A glutamate on the β-sheet of RaiA, a bacterial ribosome-associated translation inhibitor, stood out at this site, with the CDR2 loop of the starting nanobody hydrogen-bonded around it. All structures and effects described here came from computation, and none from experiment.

Target: MECTVTGRHMEISGELRRLVDRRLLPLERLLGDALVSADMVMATKHHRCVSELVVHARGDHRLHGLAEGSNWQAAVGAAVEKVMHQAQTLKGKWHGRRRDAAPSPRLAGTDDADTSADQGPGRE

Starting nanobody: QVQLQESGGGLVQAGGSLRLSCAVSGSSFSNLLMGWYRQAPGKQREFVASITVLDRPTYRDSVKGRFTISRDNAKNTVYLQMNSLKPEDTAVYYCNAQNGSISPNVPEAQYWGQGTQVTVSS

The predicted pose of the binder on its target:
Amino acid sequence: MECTVTGRHMEISGELRRLVDRRLLPLERLLGDALVSADMVMATKHHRCVSELVVHARGDHRLHGLAEGSNWQAAVGAAVEKVMHQAQTLKGKWHGRRRDAAPSPRLAGTDDADTSADQGPGRE
Amino acid sequence: QVQLQESGGGLVQAGGSLRLSCAVSGSSFSNLLMGWYRQAPGKQREFVASITVLDRPTYRDSVKGRFTISRDNAKNTVYLQMNSLKPEDTAVYYCNAQNGSISPNVPEAQYWGQGTQVTVSS
Repeated sequence: MECTVTGRHMEISGELRRLVDRRLLPLERLLGDALVSADMVMATKHHRCVSELVVHARGDHRLHGLAEGSNWQAAVGAAVEKVMHQAQTLKGKWHGRRRDAAPSPRLAGTDDADTSADQGPGRE
Repeated sequence: QVQLQESGGGLVQAGGSLRLSCAVSGSSFSNLLMGWYRQAPGKQREFVASITVLDRPTYRDSVKGRFTISRDNAKNTVYLQMNSLKPEDTAVYYCNAQNGSISPNVPEAQYWGQGTQVTVSS
């Protein structure tokens, strides 16, 4: 997964980069191969930490989280959490559309990989 | 809620330039990820460019260096300056808006304009 972290009028320390990488791990697990890239922009504004995350998922889906906090753990965490919710919804649409009503065994989570990302909930 | 109106499309010779505009009305322009997508006849809609709330642009590789996305928060408007146009750029161009602060339960996380036709002739 390609991950870019950019500071706006600030430097991105190694410690801050490691914080971002760590907070992105659950999202990477959630989306797996559907996660194409992540792009985080960070800025300070009136003593607040601002984090903006854009994730590009397969099928040209883009997920967006914007958050502020009193420290970087809070701002990064909240931005990632917003994207996590969007990613969960996206995955639900991929699986829900294929499942119909029957509890039958088009096993939820079966990777119809040959059909999944391109037939996702993005409507095209 | 959020409404998007594209303008600036038209017919242009290869090598020429056009500037697309997308006027945004409704709530919170300053919280929107803005972008442009395009769709040629018989093809899937594809990403062209986006610009984040913190002014970071991203481009499709095939337009990088030729197209420039920008936003004017005072006018609630996003622009796509398209230079060195090629016939392959012929498509309907759509403005797109996403709000990352919207609750996961709200299905209106994305908004689309009606599109503006760009035609590049040889």

Numbering is sequential along each chain rather than by an antibody scheme. The glutamate was target E52, contacted by binder T52, V53 and L54, while CDR3 lay against target R62 and H64 and reached a neighbouring helix. Each variant was built on the running best and compared with it.

For L54I, T58I and Q110P together, the model expected binding to fall sharply. Binder L54 in CDR2 had packed on target V41, V50 and E52, with backbone hydrogen bonds to R8 and E52. Binder T58 and Q110 had only grazed the target near R62. The variant had no reliable pose, and no single mutation could be blamed.

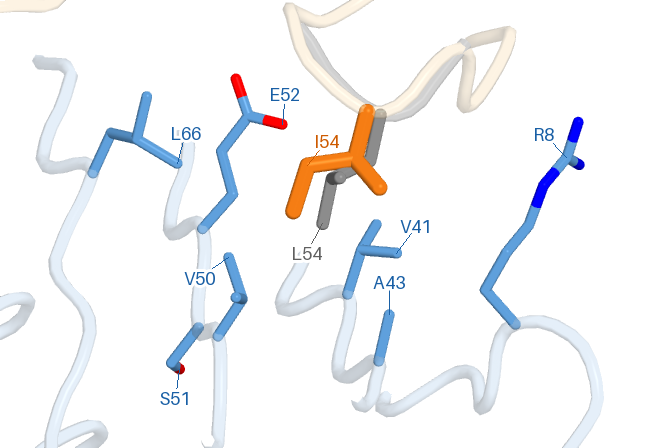
L54I, with the old side chain in gray, the new one in orange and target residues including R8, V41, V50 and E52 in blue. Only one of the repeated predictions is pictured each time, with dashes for its possible hydrogen bonds; only those that persist from model to model count as bonds in the text.

With L32F, S50V and L54I, predicted binding deteriorated greatly relative to the running best. Binder L32 in CDR1 had just brushed target H64, while S50 had hydrogen-bonded to target R62, which a valine side chain cannot do. The model could not place this variant with confidence. It shared L54I with the previous one, making that mutation a suspect.

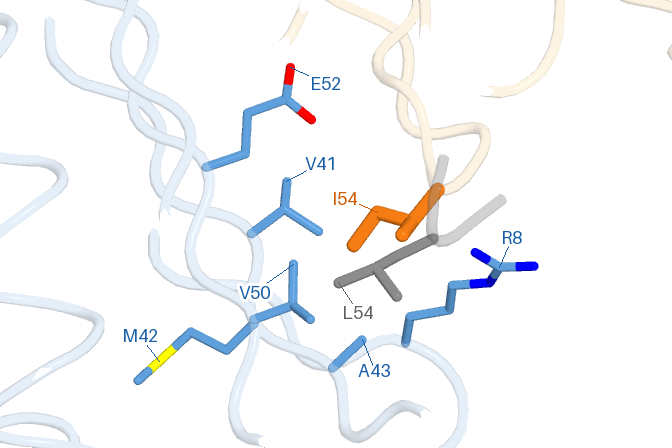
L54I among target R8, V41, A43, V50 and E52.

With L54I alone, the binder's modelled hold loosened drastically. Isoleucine kept the backbone bonds to target R8 and E52, but the pose shifted, and it packed on R8, V41 and A43, having left V50 and E52. Isoleucine branches closer to the backbone than leucine, so this patch probably selected for shape as well as hydrophobicity. That could have been enough to account for both earlier losses.

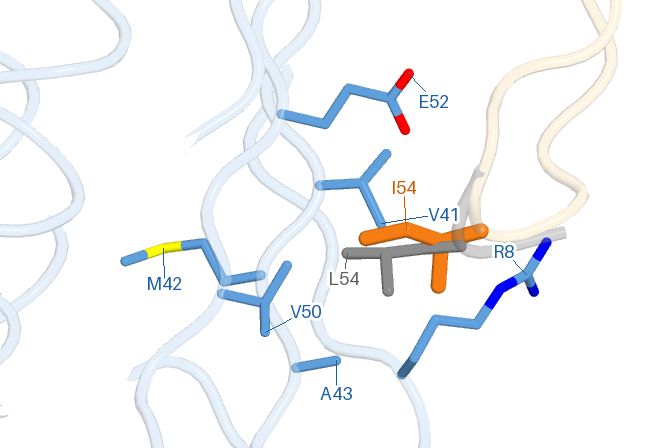
L54I beside target R8, V41, A43, V50 and E52.

Next came G100T, which was predicted to hurt binding. Binder G100 in CDR3 had made a backbone hydrogen bond to target H64, and threonine merely packed on that histidine. As the pose moved, binder L33 lost its packing on target V54, binder V53 its packing on target E52, and binder Q98 its bond to the backbone of target R62. Glycine's lack of a side chain likely let the loop approach closely.

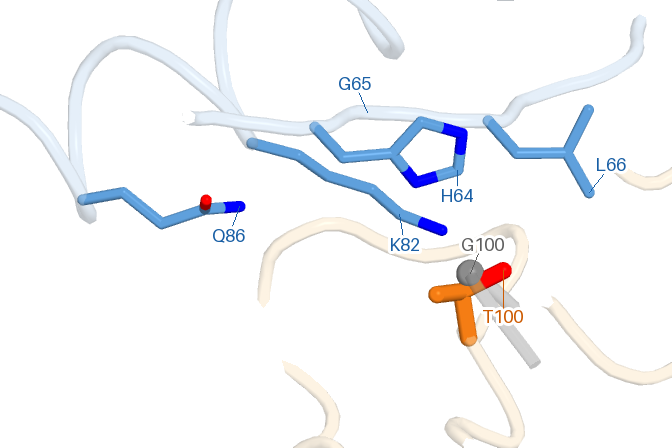
G100T beside target H64, G65 and L66.

Consider N31P, T52S and P104V. They lowered the predicted affinity steeply. Binder N31 had lightly touched target H64 and L66, T52 had bonded to and packed on target E52, and P104 had rested on target H85. Adding one proline and removing another may have reshaped CDR1 and CDR3, but without a trustworthy pose the cause stayed open.

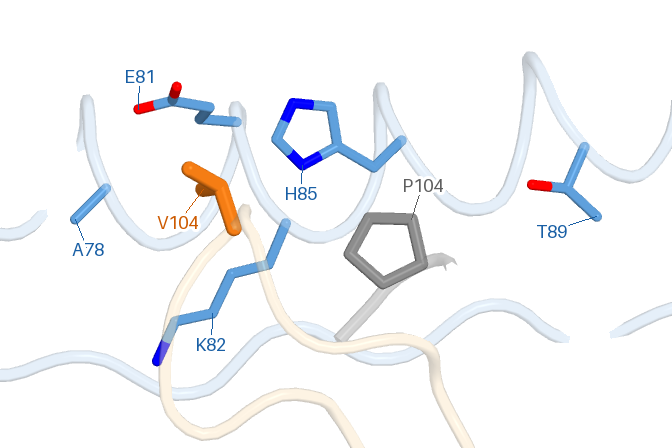
P104V, laid onto the earlier design's pose, near target K82, H85 and T89.

For T58W, G100Q and P104H, the model expected a large fall in binding. All three added bulk: at binder 58, which had skimmed target D39 and R62, at the glycine bonded to target H64, and at the proline on target H85. No dependable pose emerged. Crowding at position 100 would agree with G100T, although this variant did not isolate it.

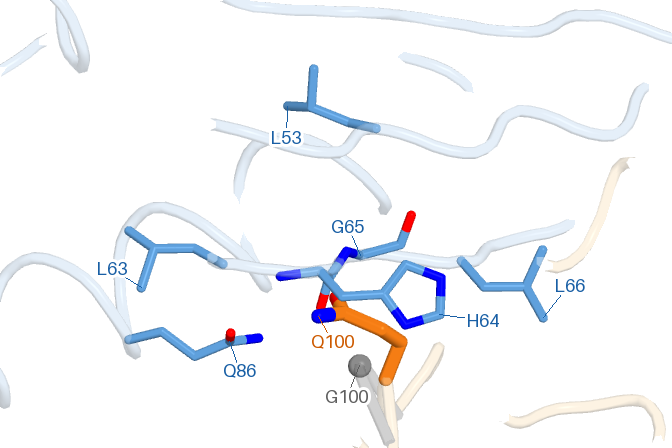
G100Q, laid onto the earlier design's pose, near target L63, H64, G65 and L66.

With P57A, T58K and Q98E, computed binding deteriorated severely. Binder P57 had no lasting target contact, though it may have stiffened CDR2. Binder Q98 had packed on target R62 and bonded to its backbone. Glutamate might look a natural partner for that arginine, but it lacks glutamine's side-chain hydrogen-bond donor. The pose was too uncertain to separate the three effects.

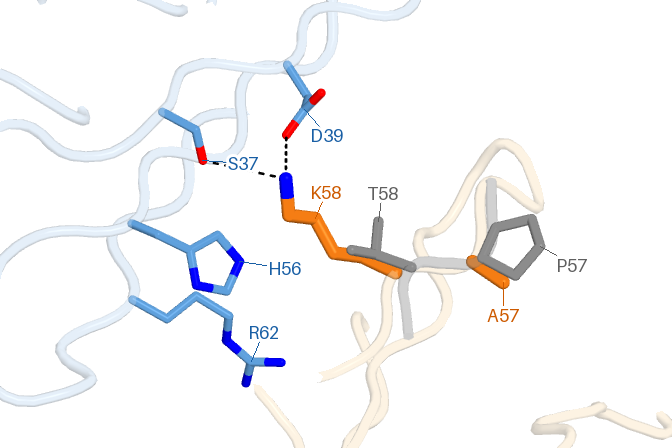
T58K and P57A near target S37, D39, H56 and R62.

When S50A, V53P and S101N were present, the modelled hold loosened. Alanine gave up the hydrogen bond to target R62. Proline, which has no backbone NH, lost the backbone bond and packing that V53 had with target E52, and lay on H64 and L66. Binder N101 gained hydrogen bonds to target K82, and binder R60 a salt bridge to target D60. However, the shifted pose put binder R56 near the like-charged target R8, and binder L33, F47 and L54 each lost contacts. The losses on the sheet apparently outweighed the gains.

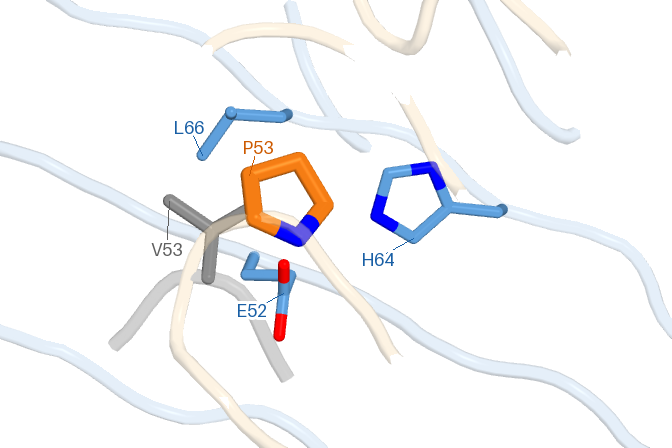
V53P with target E52, H64 and L66.

Then there was N105P, which was predicted to help binding. Neither residue at this CDR3 position touched the target consistently, but the pose shifted and binder S101 gained a backbone hydrogen bond to target K82. Proline restricts the backbone, so it plausibly held the loop in a shape that suited the helix. This variant became the running best.

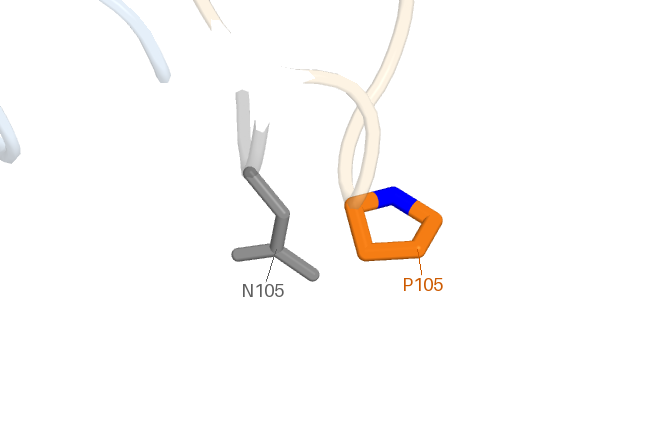
N105P, with no target residue close enough to be drawn.

Consider Q98L, S101D and V106S. They raised the predicted affinity, and all three were carried forward. Binder L98 gave up glutamine's bond to the backbone of target R62, kept a backbone bond to H64, and spread its packing from R62 to L63 and H64. Binder D101 exchanged the backbone bond to target K82 for a salt bridge, while position 106 stayed off the interface. Broader nonpolar contact and charge pairing were both reasonable explanations, but neither was tested alone.

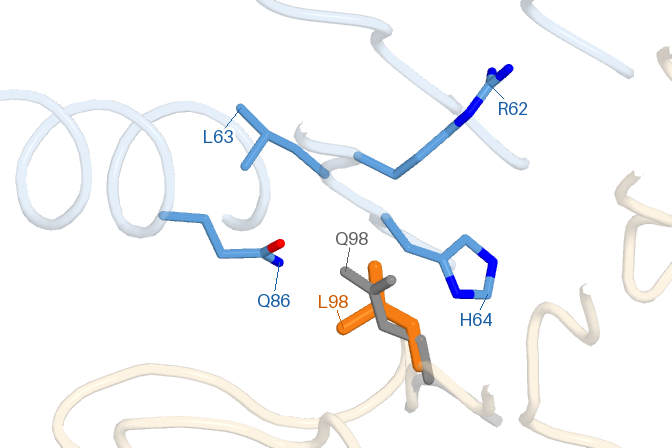
Q98L with target R62, L63, H64 and Q86.

For L54F, R56Q and T58I, the model expected binding to drop a long way. Binder F54 still packed around target V41 and V50 but lost the backbone bond to E52. Binder R56 had formed a salt bridge with target D39, bonded to T6 and packed on V41, whereas the shorter, neutral glutamine hardly reached T6 and V41. Binder 58 stayed marginal, and the shifted pose took binder V53 off target L66. The oversized ring and the missing charge could each have contributed.

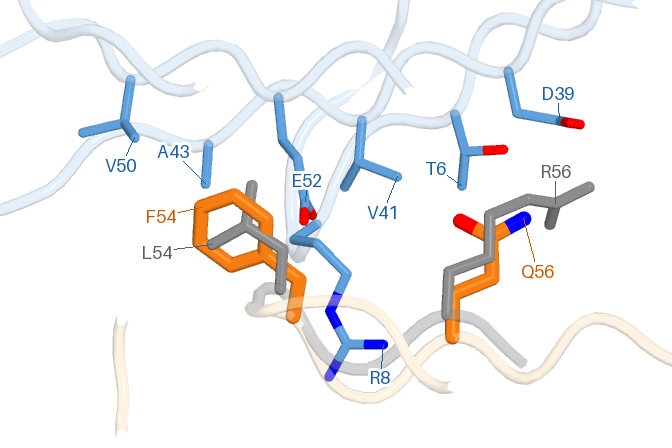
L54F and R56Q with target T6, R8, D39, V41, V50 and E52.

With L33M, G100I and D101P, predicted binding deteriorated markedly, and no credible pose remained. Binder L33 had packed on target V54 and H64. In the running best, G100 bonded through its backbone to target H64 and L66, and D101 paired with target K82. Proline removed that charge, and isoleucine again put bulk in place of the glycine, though the individual costs were unknown.

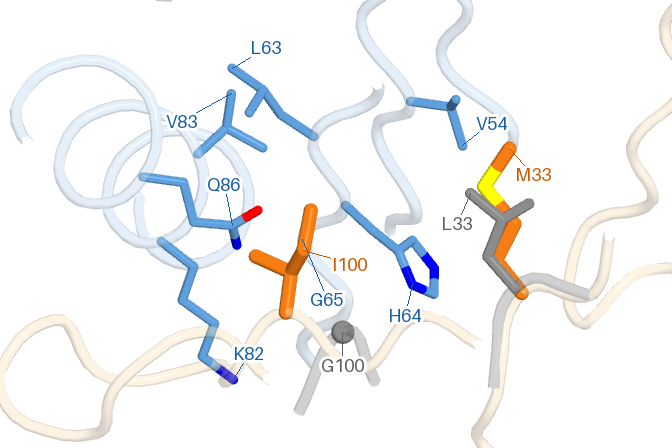
G100I and L33M, laid onto the earlier design's pose, near target V54, H64, G65 and K82.

Once S30N, L32F and T52S were present, the modelled hold tightened, giving a new running best. Binder 30 and 32 still only brushed target L66 and H64, respectively. Binder S52 kept the hydrogen bond to target E52 without threonine's packing. The pose shifted so that binder L33 gained a backbone bond to target H64, framework Y37 bonded to the backbone of target D60, and framework F47 packed on D60, while binder L54 left target M42. The gain seemed to come from this reseating. T52S had also been in a much poorer variant, so its effect was best judged with its partners in mind.

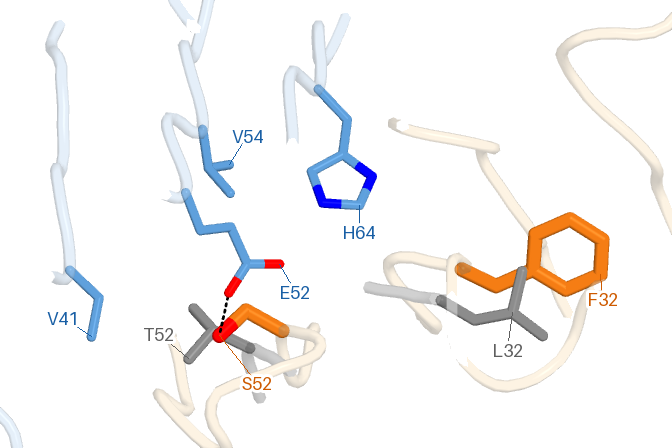
T52S and L32F with target V41, E52, V54 and H64.

Next came the reversion F32L, which left predicted binding about the same. Either side chain made only glancing contact with target H64. This suggested that the previous gain owed more to S30N, T52S or both. The running best kept F32.

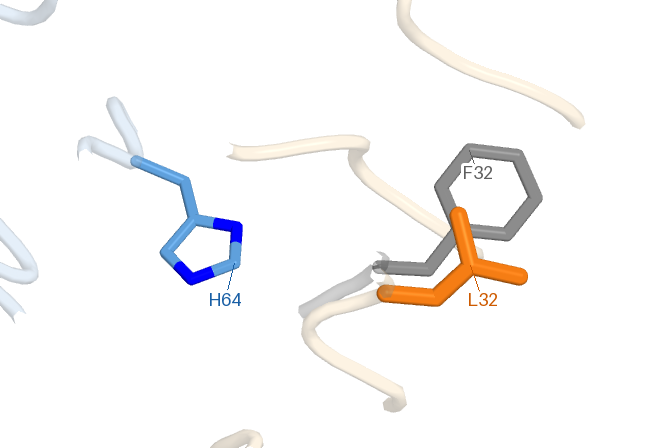
F32L beside target H64.

Consider E108S. It neither clearly raised nor lowered the predicted affinity. Binder E108 in CDR3 had no persistent target contact, and serine packed on target Q86 in a shifted pose. That small contact apparently added little, and the mutation was not kept.

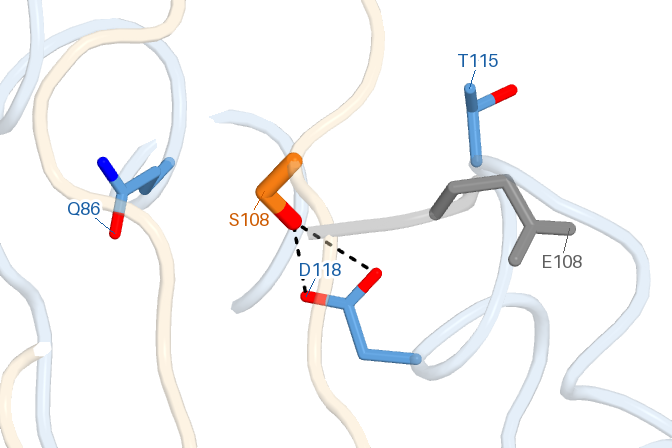
E108S, with the old binder laid onto the new pose, near target Q86, T115 and D118.

The best design overall carried S30N, L32F, T52S, Q98L, S101D, N105P and V106S. It had a confidently modelled interface and was predicted to bind far better than the start.

Final nanobody: QVQLQESGGGLVQAGGSLRLSCAVSGSSFNNFLMGWYRQAPGKQREFVASISVLDRPTYRDSVKGRFTISRDNAKNTVYLQMNSLKPEDTAVYYCNALNGDISPPSPEAQYWGQGTQVTVSS

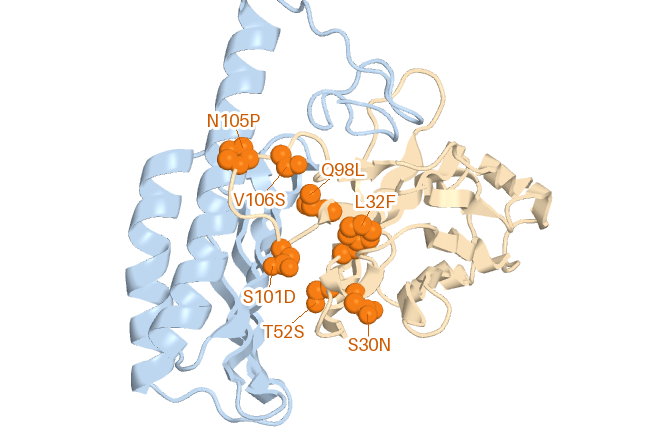
The final complex, with the target in pale blue, the binder in pale orange and the side chains that differ from the start as orange spheres.

For this target, the predictions favored a CDR2 fitted closely to the sheet: a small hydroxyl at binder 52 and a backbone NH at 53 for target E52, leucine at 54 on target V41 and V50, and arginine at 56 for target D39. Along target D60 to L66, they favored leucines at binder 33 and 98 and glycine at 100, supported by framework Y37 and F47. Aspartate at binder 101 suited target K82, and proline at 105 helped without a steady contact of its own. The clearest things to avoid were isoleucine at binder 54 and threonine at 100, each predicted to weaken binding alone. Larger residues at either position, proline at 53, and loss of the charge at 56 or 101 were also disfavored, though only in combination with other mutations.